The target is a carrier domain-containing protein from Actinomycetes.

Target sequence: MNSPGPTSPVTGLRDWLRERVAHYAERDPGSIDPAARLTAYGLDSVYALILCGDLEDHTGIVLEPTVVWDHPTIDGLAAHIEGLAARTGSPGDAR

Starting nanobody, numbered sequentially along the chain: QVQLQESGGGLVQAGGSLKLSCTASGLISSLDYMGWFRQIARKKREFVASIRLSTGKTNYLDSVKGRFIISRDDAKNTLYLQMNSLKPEDTAVYYCAAFRRPSPSGYRKLSLYWGQGTQVTVSS

The two are predicted to dock like this:
């Protein structure tokens, strides 16, 4: 059912998050563990706000600023946002 | 390159109100966010409230939602925090913050600016 084109604002979100976290932490993307807490990479509450804004820009989904605090791993954050996209982008919402 | 000056702190009884101000000057046109953080004794600074300058979207720490209101006056380059229904646990040094996100290319790093802080003390 999925098309290889742009079918979802959250396609590849974990890879995108890994690259953004690596960029903020000045590390190689391959060294970023998606199950680790972001604080393990020195990313504090300022970076939580920045990441939230970058996610809104990337996905087009409006996010609560606490989303990164509430879901402090790449895996948890991606799963949460994927769930939001499913609710807000449902067929009934679009049509 | 950005200067932030806070004012409005002080001593207040529980249930009272204060309004903090933060005036920004310098190279402010490229900032992405302004906000308030606080430092409670022996703890790291914690986020309190922010406003995203391009959209006006406001965000709040859950424990202050409904009690604190962030706003700004663009003409004066001034950020405000109206603090209502204050509790002893709100006692902290409050810092104004402003920042510009790193560029996607990595050429520009995070630009993060802090004020000197203003003490808020809420007595029971």
């Amino acid at each position: 059912m999925n098309s290889p084109g742009p079918t979802s604002p959250v396609t590849g979100l974990r890879d995108w998050l890994r690259e953004r976290v690596a960029h903020y932490a000045e590390r190689d993307p391959g060294s970023i563990d998606p199950a680790a807490r972001l604080t393990a990479y020195g990313l504090d509450s300022v970076y939580a706000l920045i990441l939230c804004g970058d996610l809104e820009d990337h996905t087009g989904i409006v996010l609560e600023p606490t989303v990164v605090w509430d879901h402090p791993t790449i895996d948890g954050l991606a799963a949460h946002i994927e769930g939001l996209a499913a609710r807000t982008g449902s067929p009934g919402d679009a049509r | 390159q950005v200067q932030l000056q806070e004012s409005g702190g002080g001593l207040v009884q529980a249930g009272g109100s204060l309004k903090l101000s933060c005036t920004a000057s310098g190279l402010i046109s490229s900032l992405d966010y302004m906000g308030w953080f606080r430092q409670i004794a022996r703890k790291k600074r914690e986020f309190v409230a922010s406003i995203r300058l391009s959209t006006g979207k406001t965000n709040y720490l859950d424990s202050v939602k409904g009690r604190f209101i962030i706003s700004r006056d663009d003409a004066k380059n001034t950020l405000y925090l109206q603090m209502n229904s204050l509790k002893p646990e709100d006692t902290a040094v409050y810092y104004c913050a402003a920042f510009r996100r790193p560029s996607p290319s990595g050429y520009r790093k995070l630009s993060l600016y802090w004020g000197q802080g203003t003490q808020v003390t809420v007595s029971s």

All structures and binding outcomes here come from computation, and none has been measured.

## Variant 1

What does R101L+L110Y do to the starting design, the first template?

It is predicted to impair binding. In CDR3, R101 forms salt bridges with target D54 and D57, and both original residues touch target I50. Leucine gives up the charge and tyrosine adds bulk, but the variant has no reliable pose to show which matters.

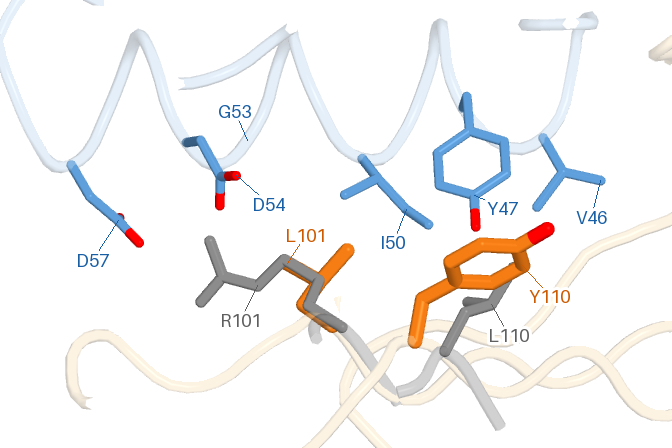
R101L+L110Y is overlaid on the template's pose near target Y47, I50, D54 and D57, with old side chains gray, new ones orange and target residues blue. In every panel, a dashed line is a polar contact in that particular model; only those that persist from model to model count as bonds in the text.

## Variant 2

How does P104Y+L112M compare?

The score is essentially unchanged, so the template stays. Tyrosine rests against target R20, which proline only grazed, and methionine keeps leucine's contact with target V46. Target I50 gains binder Y33 as a partner but loses P102.

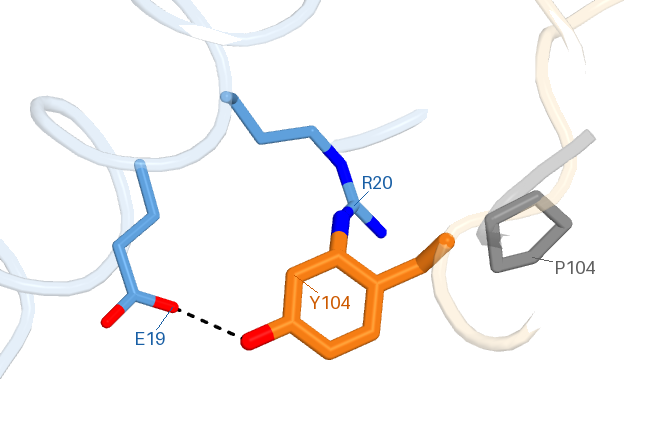
P104Y is shown beside target E19 and R20.

## Variant 3

What comes of R52Y+K57M+F99W?

This variant is inferior by the score, and its placement is uncertain. It removes two CDR2 charges that pair with target E56 and, for R52, D57. It also enlarges F99, which sits against hydrophobic target V46, L49 and I50. Either change could be costly.

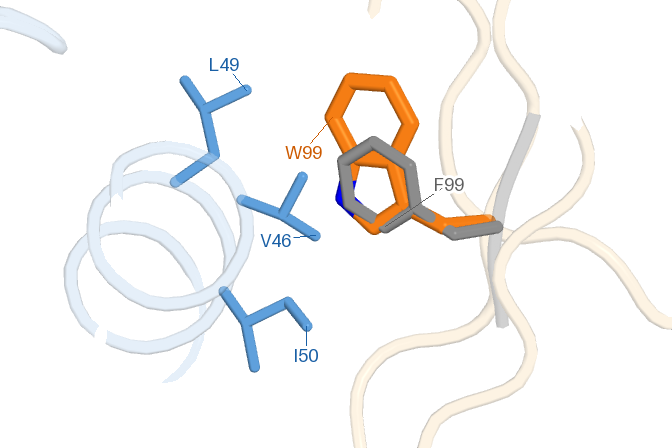
F99W is overlaid on the template's pose at target V46, L49 and I50.

## Variant 4

And P102D+L110Y?

Binding is predicted to suffer, and no dependable pose emerges. P102 lies against target Y24 and I50, a greasy setting that probably suits a carboxylate poorly. L110Y, shared with variant 1, is also suspect.

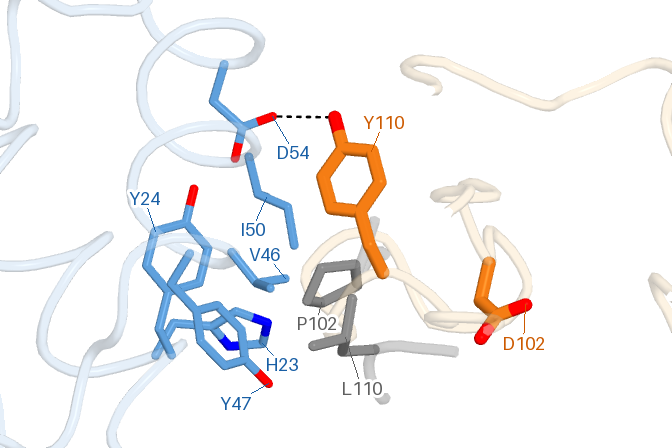
P102D+L110Y is shown near target Y24, Y47 and I50.

## Variant 5

Does S105Q+K109N make a difference?

Yes, it is inferior by the score. S105 has no lasting target contact, whereas K109 forms a salt bridge with target E26. Losing that charge pair is the likelier cause, though the new pose is too uncertain to tell.

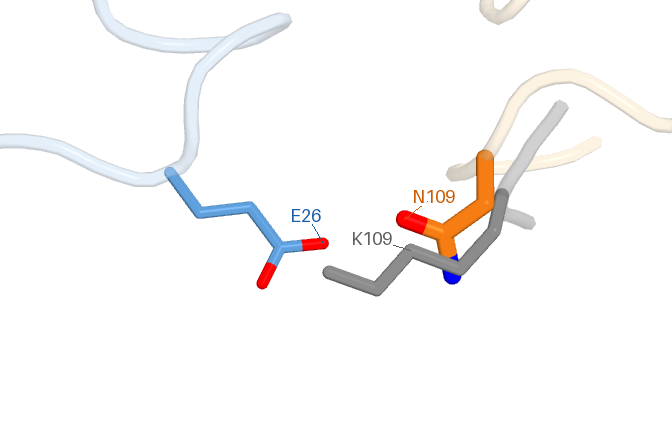
K109N is overlaid on the template's pose beside target E26.

## Variant 6

What happens with P102R+G106Y+L110F?

The prediction is impaired binding, without a settled pose. All three CDR3 side chains grow: G106 skims target H23, while P102 and L110 already fit against target I50 and neighboring tyrosines. Crowding or a reshaped loop could be responsible.

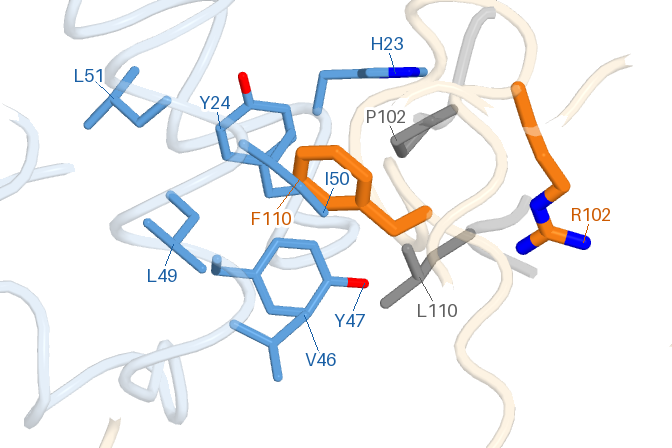
P102R+L110F is overlaid on the template's pose near target Y24, Y47 and I50.

## Variant 7

How does K57R+N59R+L112A fare?

By the score it is inferior, and its pose is unresolved. Arginine keeps K57's charge but may not reproduce its bonds to target E56 and the L63 backbone. The other substitutions add bulk beside target P65 and trim a hydrophobic contact with target V46.

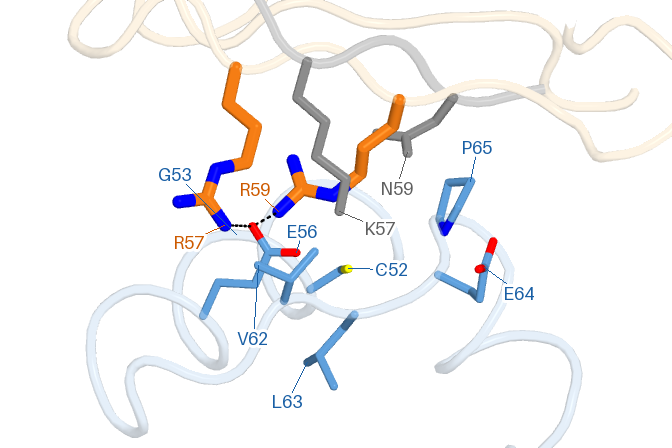
K57R+N59R is shown near target E56, L63 and P65.

## Variant 8

What is the effect of Y33K+S50V+S105Y?

Predicted binding stays about level, and the template is retained. The pose shifts, with V50 meeting target P65 and binder F37 meeting target S45. K33 hardly reaches the target, and Y105 makes no stable contact. The new packing may offset the loss of R52's bridge to target D57 and K57's bonds to target E56 and L63.

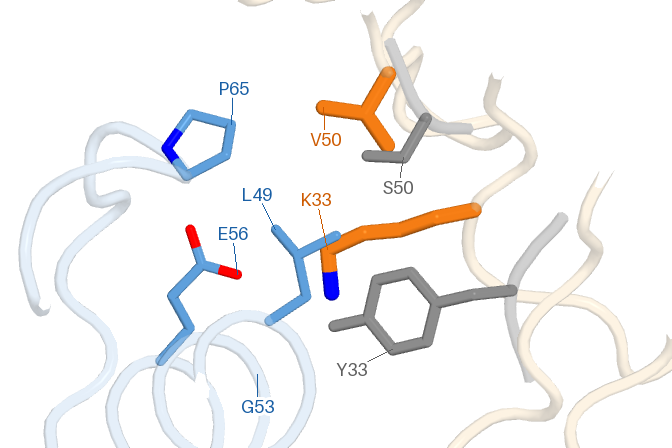
Y33K+S50V is shown near target L49, G53, E56 and P65.

## Variant 9

Where does F99Y+P104M+L110P lead?

It is predicted to impair binding, and yields no trustworthy pose. Tyrosine brings a hydroxyl to F99's hydrophobic patch, while proline shortens the side chain facing target Y47 and I50 and constrains the backbone. Either seems likelier to matter than replacing the peripheral P104.

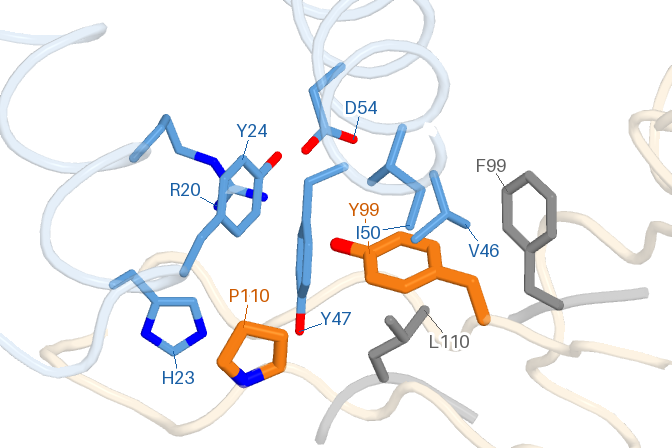
F99Y+L110P is shown near target V46, Y47 and I50.

## Variant 10

What about F99W+P104Y?

The pair is inferior by the score and cannot be placed reliably. Since P104Y was tolerated in variant 2, suspicion falls on tryptophan, which may be too large for the space against target V46, L49 and I50.

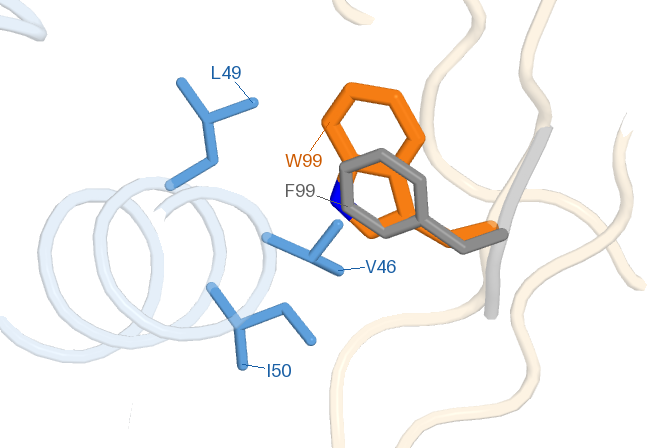
F99W is overlaid on the template's pose at target V46, L49 and I50.

## Variant 11

How does the template respond to F99Y+P102I+L112R?

Predicted binding is impaired, with no clear pose. Tyrosine and arginine put polar groups at two positions touching target V46. Isoleucine stays hydrophobic beside target Y24 and I50 but lacks proline's rigidity. Their effects cannot be separated.

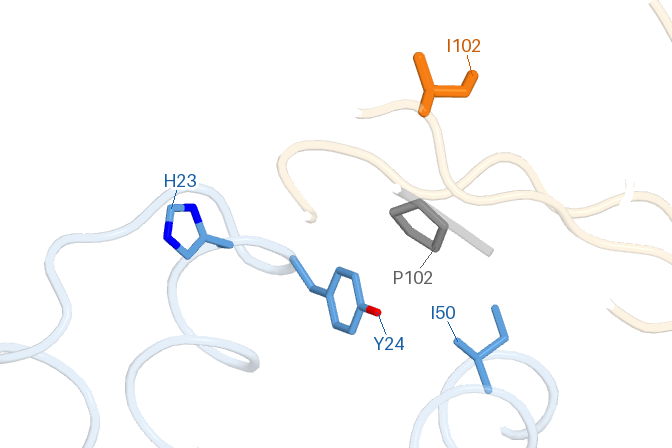
P102I is shown near target H23, Y24 and I50.

## Variant 12

What does T58I+P104L do?

It is predicted to improve binding and becomes the template. Leucine lies against target R20, plausibly along the hydrocarbon part of its side chain, while position 58 in CDR2 makes no lasting contact before or after. Tyrosine also reached R20 in variant 2 without a gain, so that contact alone does not explain the result.

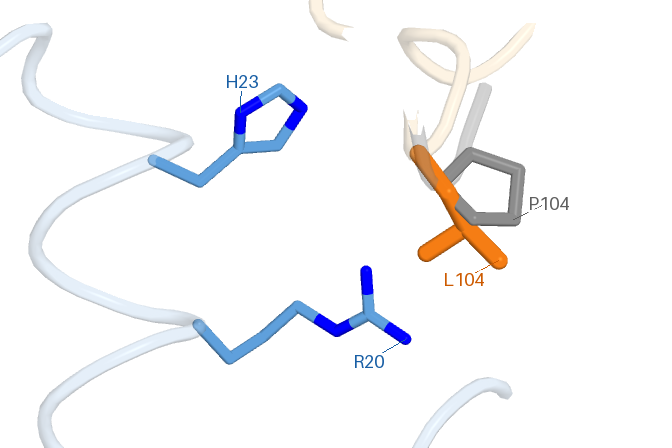
P104L is shown beside target R20 and H23.

## Variant 13

What follows from T55N+N59G+R101A?

This variant is far superior by the score and takes over as the template. Alanine still touches target I50 but gives up the bridges to target D54 and D57. Glycine largely withdraws from target P65, and position 55 remains without a steady contact. Binder F47 now meets target T66, and P102 meets target Y47. Smaller side chains may let the surfaces settle together, though no substitution is isolated.

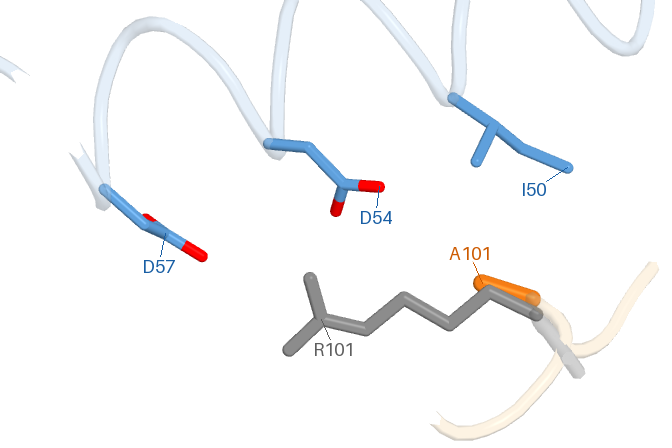
R101A is shown near target I50, D54 and D57.

## Variant 14

How does G59N+F99W+L104P compare?

It is predicted to impair binding greatly, leaving no reliable pose. Two substitutions undo recent changes beside target P65 and R20. The third, F99W, has accompanied a decline in each of its appearances, consistent with crowding at the hydrophobic patch.

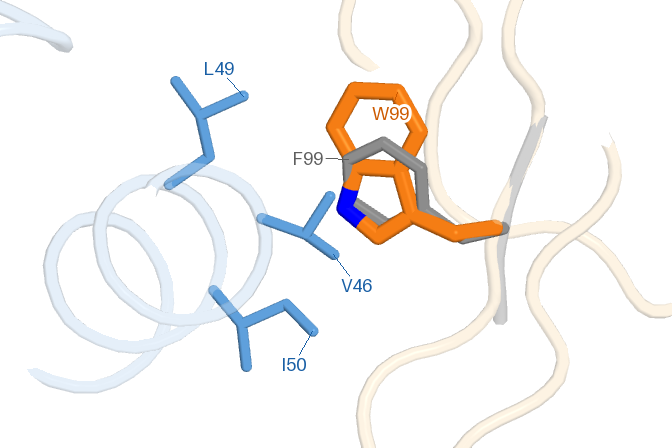
F99W is overlaid on the template's pose at target V46, L49 and I50.

## Variant 15

And F99I+S103Q?

The score marks it as far inferior. Isoleucine keeps target V46 and I50 but loses L49, and glutamine lacks S103's backbone hydrogen bond to target H23. Binder A101 and P102 also lose contacts with target I50 and Y47. CDR3 appears less well seated, despite new contacts from binder Y33, F37 and R52.

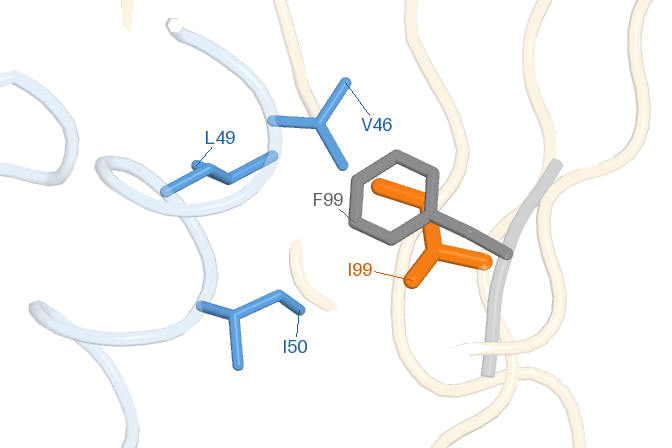
F99I is shown at target V46, L49 and I50.

## Variant 16

What does Y33D+F99I+S103N bring?

A large impairment of binding is predicted, and the pose is uncertain. Positions 99 and 103 change again. In this template, Y33 of CDR1 touches target I50 and hydrogen-bonds to the target L49 backbone, roles a short, charged aspartate is unlikely to fill.

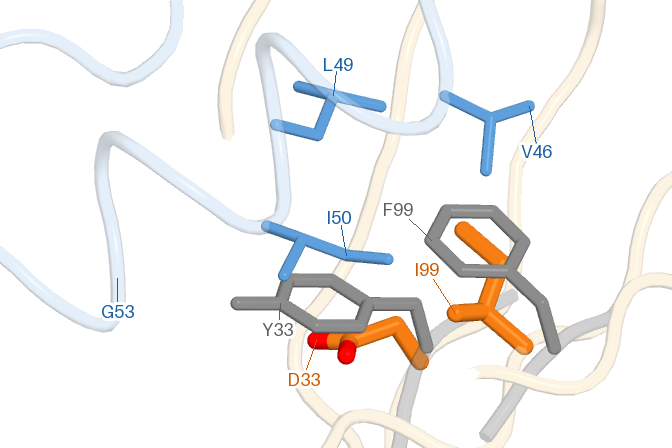
Y33D+F99I is overlaid on the template's pose near target V46, L49, I50 and G53.

## Variant 17

What happens with L104A+L110D?

It is far inferior by the score. Alanine scarcely reaches target R20, and aspartate abandons leucine's contacts with target V46 and Y47, probably because charge suits that surface poorly. The pose shifts: binder Y33 trades target I50 for L49 and G53, and K57 loses its bond to target L63.

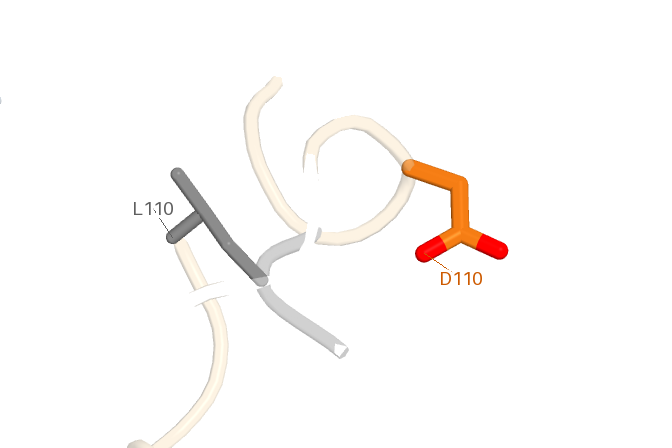
L110D is shown with the old binder overlaid on the new pose and no target residue close enough to draw.

## Variant 18

How does Y33I+G59A turn out?

It is predicted to impair binding sharply. Isoleucine touches target L49 but loses tyrosine's hydrogen bond and its contact with target I50. Alanine rests on target P65, and its methyl may prevent a close approach. Binder P102 and L110 lose target Y47 and V46, respectively.

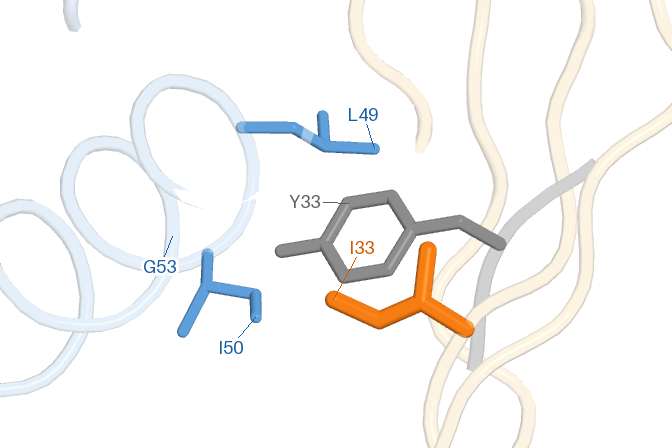
Y33I is shown near target L49, I50 and G53.

## Variant 19

What is the effect of L31I+Y107P?

The pair is superior by the score and becomes the template. Neither position holds a steady target contact before or after, and binder R52 and F99 lose packing against target G53 and L49. The contacts do not explain the gain; proline might stiffen CDR3.

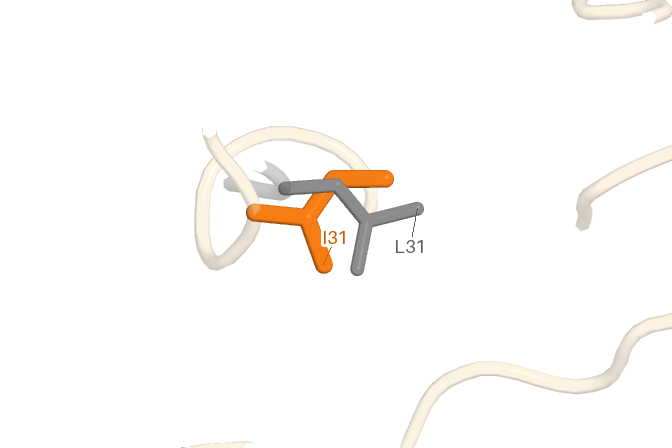
L31I is shown with no target residue close enough to draw.

## The resulting design

The best design carries L31I+T55N+T58I+N59G+R101A+P104L+Y107P. It is far superior to the start by the score, with a confidently predicted interface.

Its sequence: QVQLQESGGGLVQAGGSLKLSCTASGLISSIDYMGWFRQIARKKREFVASIRLSNGKIGYLDSVKGRFIISRDDAKNTLYLQMNSLKPEDTAVYYCAAFRAPSLSGPRKLSLYWGQGTQVTVSS

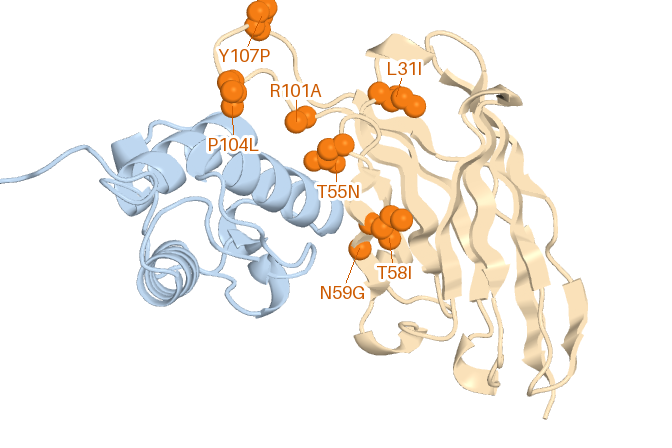
The final complex shows the target in pale blue and the binder in pale orange, with substituted side chains as orange spheres.

## What this target wants

The predictions favor close hydrophobic cover of target V46, Y47, L49 and I50, supplied by binder Y33, F37, F47, F99, A101, P102, L110 and L112. Every variant replacing F99, P102 or L110 scores lower, although always with other substitutions present. Position 112 tolerates methionine.

Around this patch, the favored design pairs binder R52, K57 and K109 with target D57, E56 and E26, respectively. Binder P102 and S103 make backbone hydrogen bonds to target R20, with S103 also reaching H23, and L104 rests on R20. Small residues at binder positions 59 and 101 accompany the largest predicted gain, despite the loss of salt bridges.

The predictions argue against extra bulk or charge on the hydrophobic patch, and against replacing S103 or Y33 once the interface has settled.